# Side-chain replacements in a minibinder against a fungal crystallin-domain protein

The target is a beta/gamma crystallin 'Greek key' domain-containing protein from Strophariaceae, or possibly one domain of it.

Target sequence: MHFTTKFSSLLLAIAASAFPAQAAVVSRHELAELSVVFFDDVSLTGASFSPDSLVQGVCNTLPGTWLDRAESVKVGPGFACTFFEFQGCEGPGTSLSGTVNELPMPSLYDNTESFSCNKQI

Starting minibinder, 67 residues: SAKAQRLRRKFPHPKVQKRLRRYVERLDQGFAGLSPAEAQRQKDAWLDALEPVMARKQAYLERKARQ

Modelled complex:
Amino acid sequence: MHFTTKFSSLLLAIAASAFPAQAAVVSRHELAELSVVFFDDVSLTGASFSPDSLVQGVCNTLPGTWLDRAESVKVGPGFACTFFEFQGCEGPGTSLSGTVNELPMPSLYDNTESFSCNKQI
Amino acid sequence: SAKAQRLRRKFPHPKVQKRLRRYVERLDQGFAGLSPAEAQRQKDAWLDALEPVMARKQAYLERKARQ
Repeated sequence: MHFTTKFSSLLLAIAASAFPAQAAVVSRHELAELSVVFFDDVSLTGASFSPDSLVQGVCNTLPGTWLDRAESVKVGPGFACTFFEFQGCEGPGTSLSGTVNELPMPSLYDNTESFSCNKQI
Repeated sequence: SAKAQRLRRKFPHPKVQKRLRRYVERLDQGFAGLSPAEAQRQKDAWLDALEPVMARKQAYLERKARQ
């Protein structure tokens, strides 16, 4: 039966103190990898696409099957990416980092065509 | 809606038309807890915000077609 559900509220209180999750055990060697994952539904759900071989400061045009499709993204720790309305990183861009549960409307939601990423300092 | 139909006529490029259809579908799903009149007002406000984005996308596509 479900009489143990009271433990969930105490776990939430522990999570409120868990802001140090970022660096508690993370070494500098573990922060080097640039990544971004695109999702075709909100909250990191649906089909996903993760570009390979990303280079800092280099523009990436999304492949044709992913143009104007992404609705959420996950940017890897230690990086921020600028997302653009047009291919070749043309037009208005918006810098985002971490977990983005819904790309900004109207400029990027189902309207992102390219991006570039840089290490956050 | 009348505003969505006006935007369809104003921006004929097929890729912009596809974008408008998907955006309208998202707006139709996104207003839980509002009355029909409030939901329509929110949809119209979002369509107003979308218009300059559609205009930029169409101008970009037309420019690239000339290159």

The binder's second and third helices face a largely acidic site. The target's Asp68, Glu85, Glu102 and Asp110 lie in loops, and its Glu113 lies in a strand. Its loops also offer nonpolar surface at Phe86, Met105, Pro106 and Tyr109.

All structures here are modelled, and every verdict on binding comes from a predicted score for the interface, with nothing measured. Each mutant is made from the running best and compared with it.

## The Glu85 and Asp110 loops

The first mutant changes leucine 50 to valine and arginine 56 to isoleucine, both in helix 3. Leu50 rests on the target's Pro106, while Arg56 forms a salt bridge with target Glu85 and lies against target Pro92. Predicted binding is weaker, so the starting design stays. The mutant cannot be placed reliably on the target, and the loss cannot be assigned to either replacement.

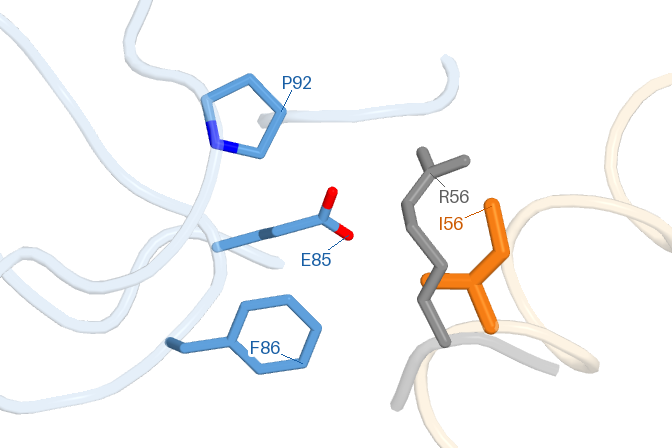
Arginine 56 to isoleucine near target Glu85, Phe86 and Pro92, with the old side chain in gray, the new one in orange and target residues in blue. The close-ups each come from a single predicted structure, whose polar contacts are dashed; the text counts only contacts that most of the models share.

In helix 2, the next mutant changes arginine 19 to isoleucine and glutamate 25 to arginine. Arg19 contacts the target's Asp110 and Asn111, hydrogen bonding to Asn111 and to the Asp110 backbone, while Glu25 has no steady partner. The pair is far superior by the score and becomes the running best. Ile19 only grazes those residues and Arg25 makes no lasting contact, but binder Tyr23 gains a hydrogen bond to the target's Pro106 backbone. A compact residue at 19 may let the helix settle, and the charge reversal at 25 may suit the acidic site, though this mutant cannot separate the two.

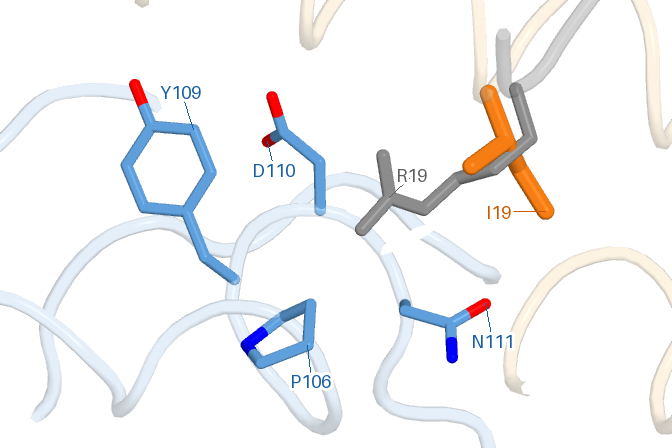
Arginine 19 to isoleucine, with target Pro106, Tyr109, Asp110 and Asn111.

Changing arginine 56 to histidine alters the binder's salt-bridge partner for target Glu85. This mutant is predicted to bind far worse and is dropped. No dependable bound arrangement emerges. Histidine is shorter and mostly neutral, so it probably cannot maintain the charge pairing.

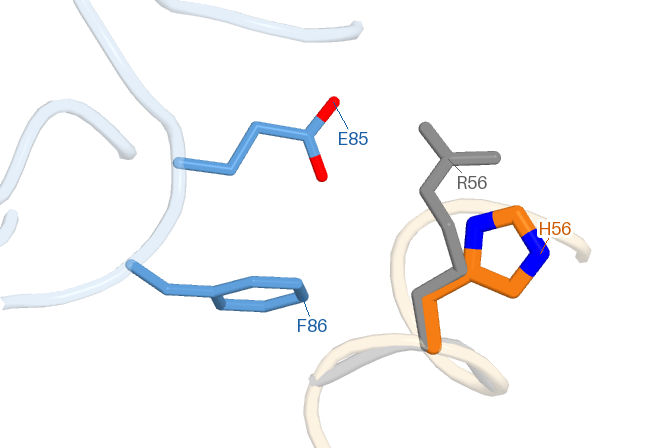
Arginine 56 to histidine, overlaid on the earlier design's pose, with target Glu85 and Phe86.

## Around Asp68

Next comes lysine 15 to arginine, at a helix 2 position with no steady target contact. The replacement is computed to be favorable and is carried forward. Arg15 lies against the target's Asp68 and forms salt bridges with it and with Glu113, plausibly because the broad guanidinium group reaches carboxylates that lysine misses. Binder Arg22 and Lys57 gain hydrogen bonds to the target backbone at Asp40 and Asn111, respectively, while binder Tyr23 loses its bonds to the backbone of target Pro106 and Tyr109.

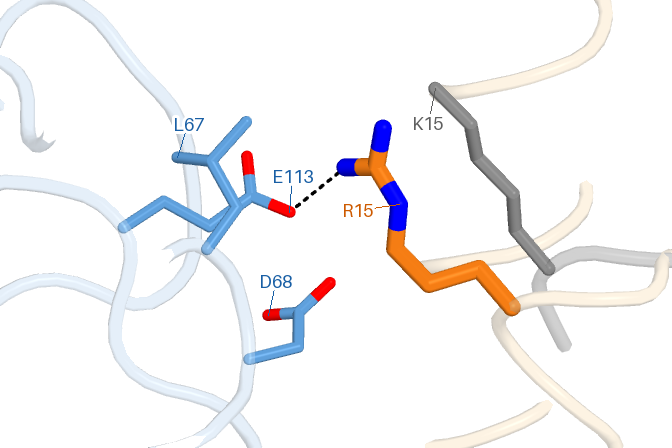
Lysine 15 to arginine, with target Leu67, Asp68 and Glu113.

## The Met105 and Pro106 patch

Alanine 49 to tyrosine enlarges a helix 3 residue that just brushes the target's Pro106. Predicted binding is about the same, and Ala49 stays. The new ring does rest on Pro106, but binder Tyr23 loses its packing there and binder Lys57 loses its packing on target Phe86. The gains and losses may cancel.

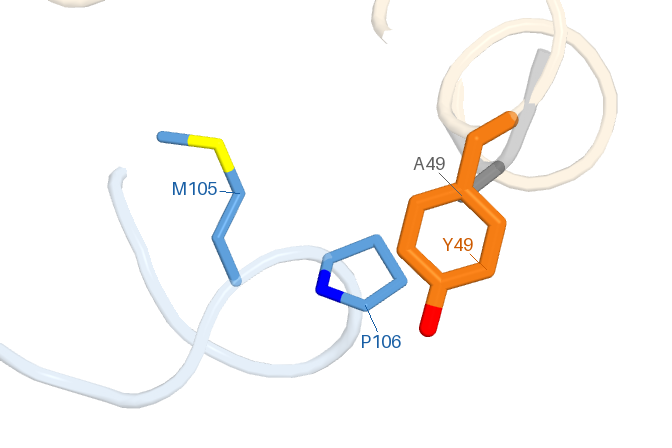
Alanine 49 to tyrosine, with target Met105 and Pro106.

Another mutant combines arginine 26 to alanine with arginine 56 to leucine. Arg26, in helix 2, pairs with the target's Glu102 and lies across its Met105 and Tyr109, while Arg56 pairs with its Glu85. The result is far inferior by the score and is set aside. The model finds no convincing placement. Removing both salt bridges is a likely cause, although the share of each is unknown.

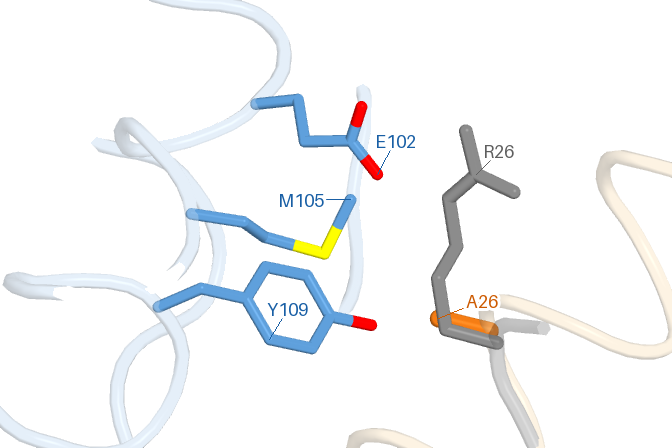
Arginine 26 to alanine, overlaid on the earlier design's pose, with target Glu102, Met105 and Tyr109.

Tyrosine 23 to phenylalanine comes together with leucine 50 to phenylalanine. Tyr23, in helix 2, covers the target's Met105 and Pro106, and Leu50 meets the same proline. The score is essentially unchanged, so neither is kept. Phe23 retains the methionine contact and Phe50 the proline contact. Tyr23 makes no hydrogen bond to the target in this running best, so its hydroxyl may matter little here, or the replacements may offset each other.

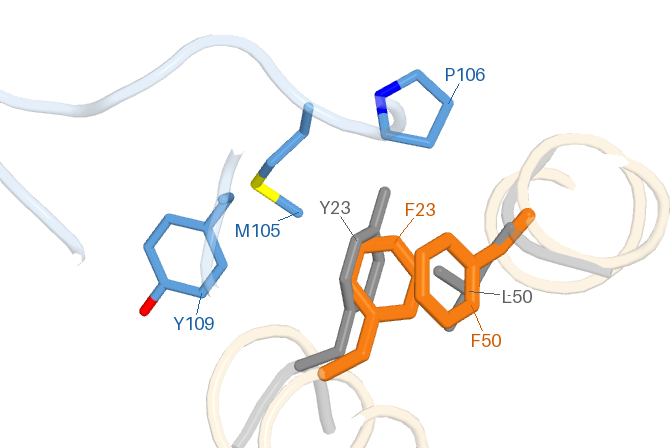
Tyrosine 23 and leucine 50 each to phenylalanine, with target Met105, Pro106 and Tyr109.

## Helix 2 along the Arg69 and Asp110 loops

Lysine 18 to isoleucine replaces a helix 2 residue that has no regular partner on the target. The mutant is predicted to bind better and becomes the running best. Ile18 has no steady contact either, though binder Tyr23 regains its hydrogen bonds to the backbone of target Pro106 and Tyr109. Direct contacts at 18 do not explain the gain, but removing a positive charge near the target's Arg69 may help.

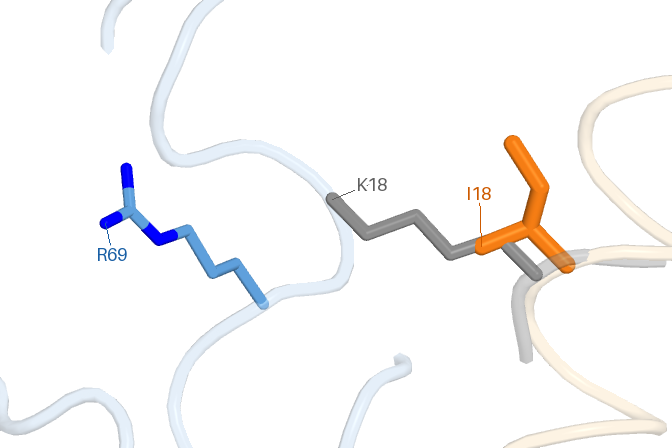
Lysine 18 to isoleucine, with target Arg69.

The following mutant changes arginine 15 to threonine and arginine 22 to glutamate. Arg15 touches the target's Leu67 and bridges to its Asp68 and Glu113, while Arg22 pairs with its Asp110. The combination is computed to be unfavorable, and both arginines stay. Thr15 hardly reaches Asp68, and Glu22 puts a negative charge beside target Glu71 and Asp110. Lost attraction and added repulsion probably outweigh the packing gained elsewhere, on target Met105 and Ser107.

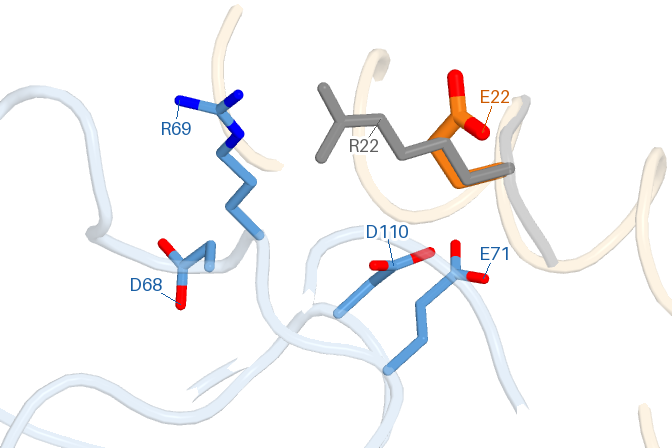
Arginine 22 to glutamate, with target Asp68, Arg69, Glu71 and Asp110.

Isoleucine 19 to arginine is then paired with tyrosine 23 to phenylalanine. Ile19 now rests on the target's Asp68. Tyr23 contacts the target's Met105, Pro106, Tyr109 and Asp110, with hydrogen bonds to the Pro106 and Tyr109 backbone. Predicted binding is weaker, and the running best stands. Arg19 hydrogen bonds to the target backbone at Pro106 and Asp110, while Phe23 keeps only the packing on Met105 and Pro106. The arginine's new bonds apparently do not make up for what is lost.

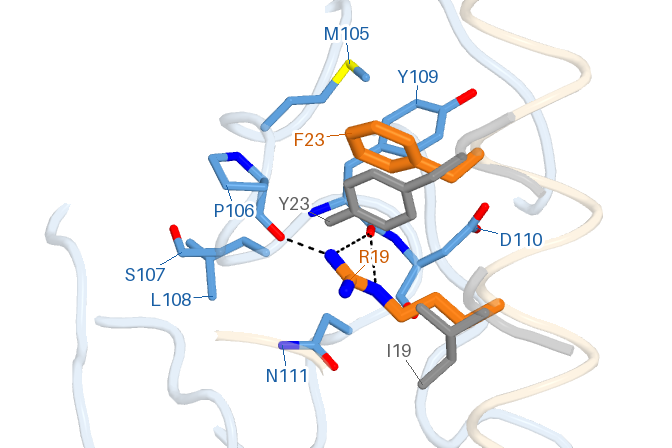
Tyrosine 23 to phenylalanine and isoleucine 19 to arginine, with the target stretch from Met105 to Asn111.

On its own, tyrosine 23 to phenylalanine removes just the hydroxyl that bonds to the backbone of target Pro106 and Tyr109. This mutant is inferior by the score and is not kept. The ring still covers target Met105 and Pro106 but loses Tyr109 and Asp110, and binder Arg15 packs less closely on target Asp68. The hydroxyl seems to be useful where the rest of the design lets it reach the backbone.

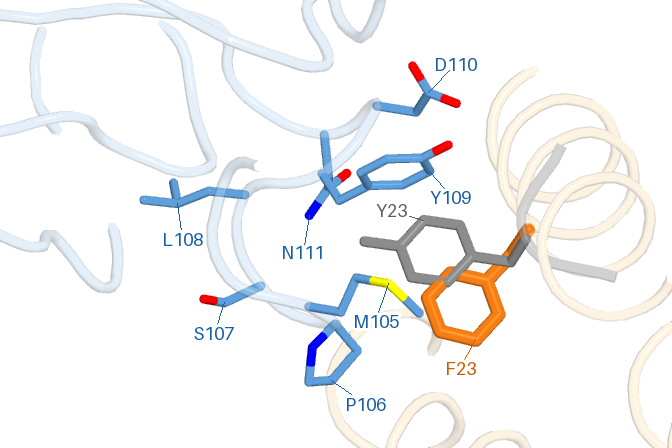
Tyrosine 23 to phenylalanine, with target residues Met105 through Asn111.

Tyrosine 23 to asparagine, together with arginine 56 to glutamate, changes both the ring on the target's Met105 loop and the partner of its Glu85. The pair is computed to be strongly unfavorable and is discarded. Asn23 only skims the loop, binder Arg26 loses its packing on Met105, and Glu56 sits close to the like charge of Glu85. Both lost packing and repulsion could contribute.

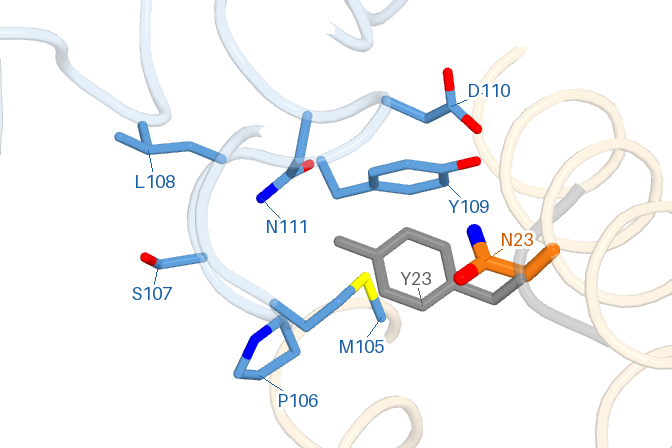
Tyrosine 23 to asparagine, with target residues Met105 through Asn111.

Isoleucine 19 to arginine is now made alone, at the position resting on target Asp68. Predicted binding is far weaker, so Ile19 remains. Arg19 lies against target Asp110 without forming a salt bridge, which suggests that fit matters more here than positive charge. The loss is larger than when Phe23 accompanies it, perhaps because in that mutant the arginine can reach backbone otherwise occupied by the tyrosine hydroxyl.

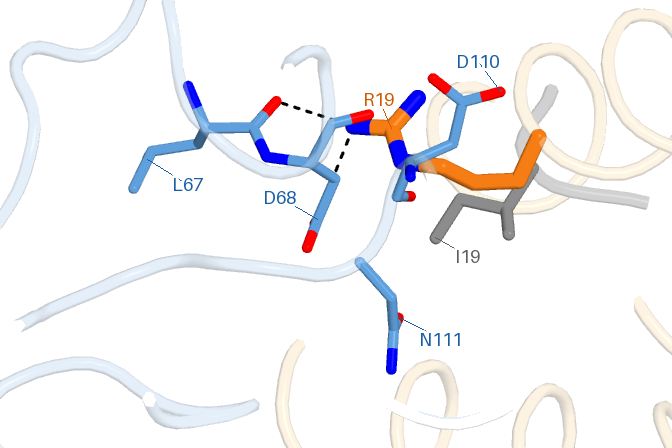
Isoleucine 19 to arginine, with target Leu67, Asp68, Asp110 and Asn111.

Arginine 22 to glycine removes a side chain that lies against target Asp110 and forms a salt bridge with it. The mutant is predicted to bind worse, and Arg22 stays. Gly22 makes only glancing contact with target Tyr109 and Asp110. The missing charge pair is the simplest explanation, and glycine may also loosen the helix.

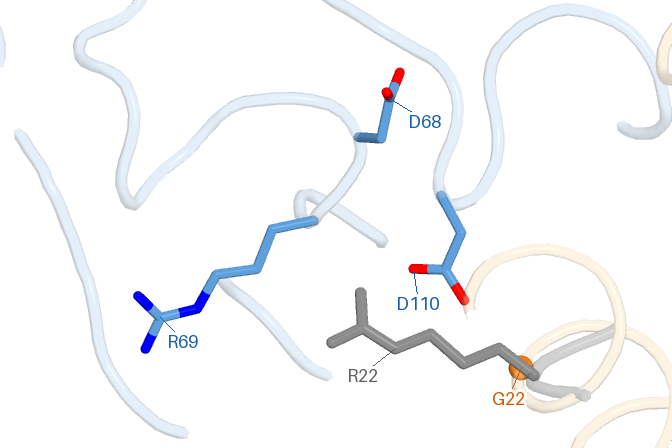
Arginine 22 to glycine, with target Asp68, Arg69 and Asp110.

## The Glu102 edge

Further along helix 2, arginine 26 to lysine accompanies leucine 27 to phenylalanine. Arg26 bridges to the target's Glu102 and covers its Met105 and Tyr109, while Leu27 scarcely meets Met105. By the score, this mutant is far inferior, and neither replacement is retained. Lys26 keeps the same partners and Phe27 has no steady one, so the contacts do not explain a loss this large. Either replacement could be responsible.

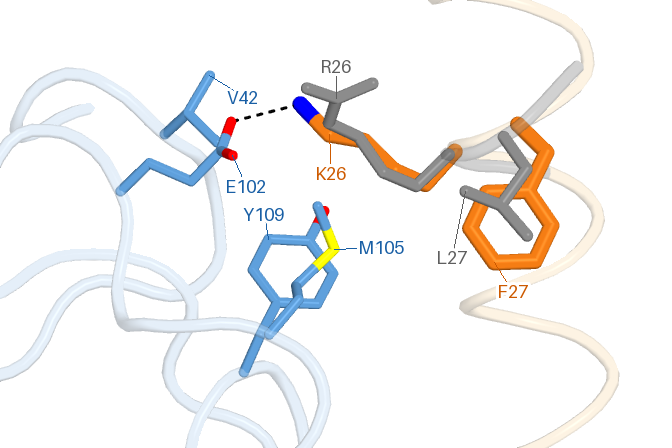
Arginine 26 to lysine and leucine 27 to phenylalanine, with target Val42, Glu102, Met105 and Tyr109.

## Helix 3 beside Phe86

The next replacement is lysine 57 to alanine. Lys57 forms salt bridges with the target's Asp68 and Glu113, hydrogen bonds to its Asn111 and to the backbone of its Glu85 and Asn111, and lies along its Phe86. The mutant is predicted to bind far worse and is dropped. Ala57 keeps only a faint contact with Phe86, and binder Arg15 also loses its salt bridge to Asp68. The lysine probably anchors the binder where several target loops meet.

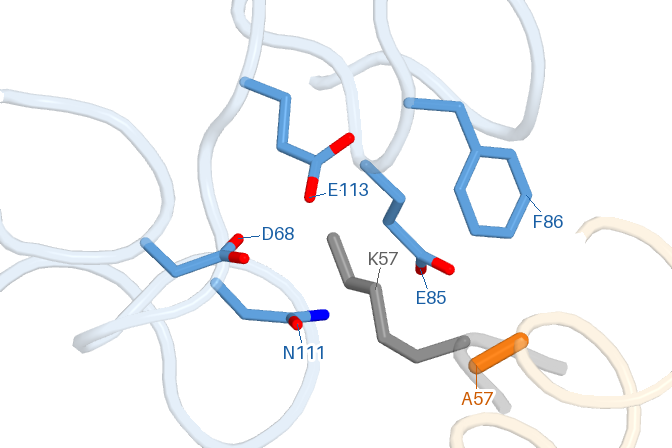
Lysine 57 to alanine, with target Asp68, Glu85, Phe86, Asn111 and Glu113.

One helical turn away, tyrosine 60 to leucine replaces a ring that rests on the target's Phe86 and Gln87 and hydrogen bonds to the Gln87 backbone. This is computed to be highly unfavorable, so Tyr60 stays. Leu60 has no steady contact, and binder Arg15 loses its packing on target Leu67 and Asp68. Leucine has no hydroxyl and apparently lacks the reach to cover this loop.

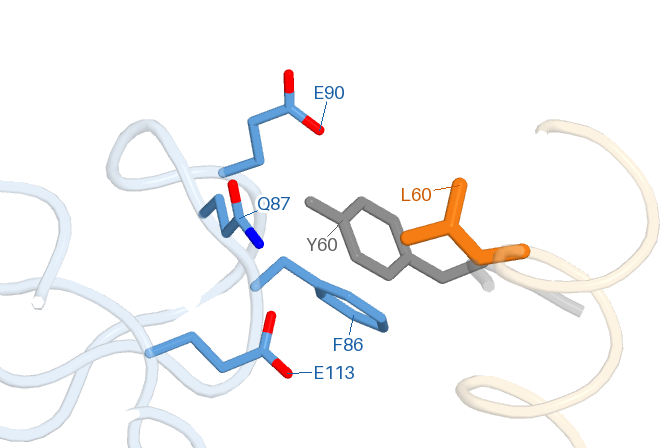
Tyrosine 60 to leucine, with target Phe86, Gln87, Glu90 and Glu113.

## The Pro106 loop and its flanks

Glycine 30 to isoleucine is combined with leucine 50 to lysine. Gly30, in helix 2, has no steady contact, and Leu50 rests on the target's Pro106. Predicted binding is stronger, and both replacements enter the running best. Ile30 reaches target Met105, while Lys50 keeps the proline contact and adds a hydrogen bond to its backbone. Binder Arg26 and Val53 gain packing on target Val42 and Ser107, respectively, although binder Tyr23 loses its backbone hydrogen bonds and its contact with target Tyr109. Broader coverage of the loop may outweigh that loss, but neither replacement can be credited alone.

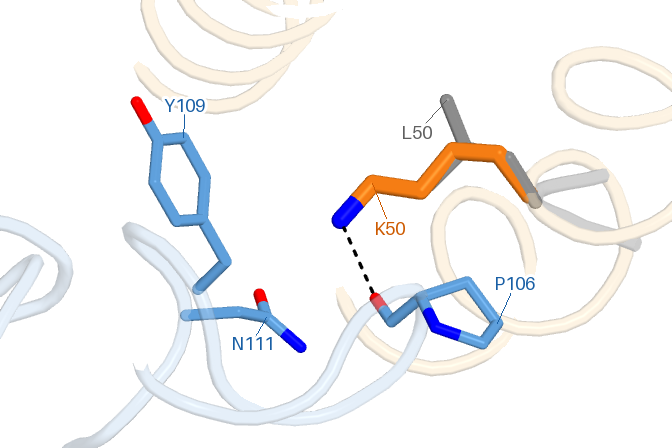
Leucine 50 to lysine, with target Pro106, Tyr109 and Asn111.

Another mutant changes arginine 22 to leucine and tyrosine 60 to valine. Arg22 now bridges to the target's Asp40, Glu71 and Asp110, despite lying near its Arg69. Tyr60 rests on target Phe86 and bonds to the backbone of target Gln87. Predicted binding is far weaker, and the running best is unchanged. The complex cannot be modelled with confidence, but the result agrees with the earlier losses on removing either side chain.

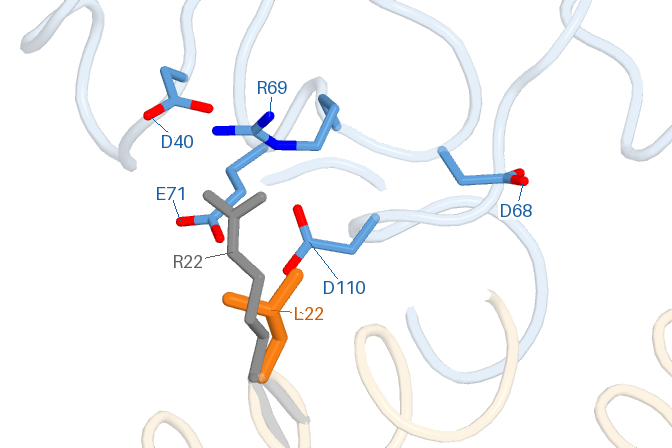
Arginine 22 to leucine, overlaid on the earlier design's pose, with target Asp40, Asp68, Arg69, Glu71 and Asp110.

## The whole interface

The best design of the series: SAKAQRLRRKFPHPRVQIILRRYVRRLDQIFAGLSPAEAQRQKDAWLDAKEPVMARKQAYLERKARQ

It differs from the start by Arg15, Ile18, Ile19, Arg25, Ile30 and Lys50. It is predicted to bind far better than the starting design, and its interface is modelled with confidence.

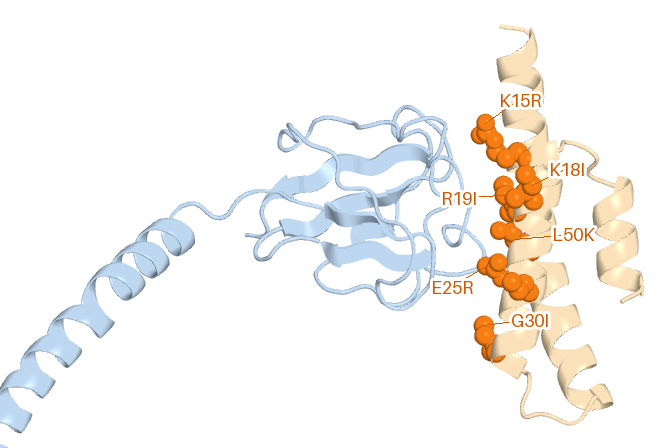
The whole final complex, with the target in pale blue, the binder in pale orange and the side chains that differ from the start as orange spheres.

The predictions favor long, positively charged side chains placed against specific target carboxylates. On binder helix 2, Arg15 meets target Asp68 and Glu113 and is preferred to lysine, Arg22 meets target Asp40, Glu71 and Asp110, and Arg26 meets target Glu102. Binder Arg25 also pairs with target Glu71, though positions 25 and 26 are never varied alone. On binder helix 3, Arg56 pairs with target Glu85, and Lys57 links target Asp68, Asn111 and Glu113.

Among these charges, the predictions favor covering the target's Met105 and Pro106, which the binder does with Tyr23, Ile30, Trp46, Val53 and Lys50. The evidence for Trp46 and Val53 is from contacts only, and Ile30 and Lys50 are supported as a pair. Tyrosine is preferred at binder position 60, against the target's Phe86 loop, and at 23 when its hydroxyl can reach the target backbone. Isoleucine is preferred to lysine at 18 and to arginine at 19, so positive charge does not help everywhere on this acidic site.

The predictions argue against acidic or uncharged replacements at binder positions 22 and 56, against shortening Lys57, and against trading Tyr60 for a smaller aliphatic residue. Added aromatic bulk at 49, or at 50 alongside Phe23, brings no computed gain.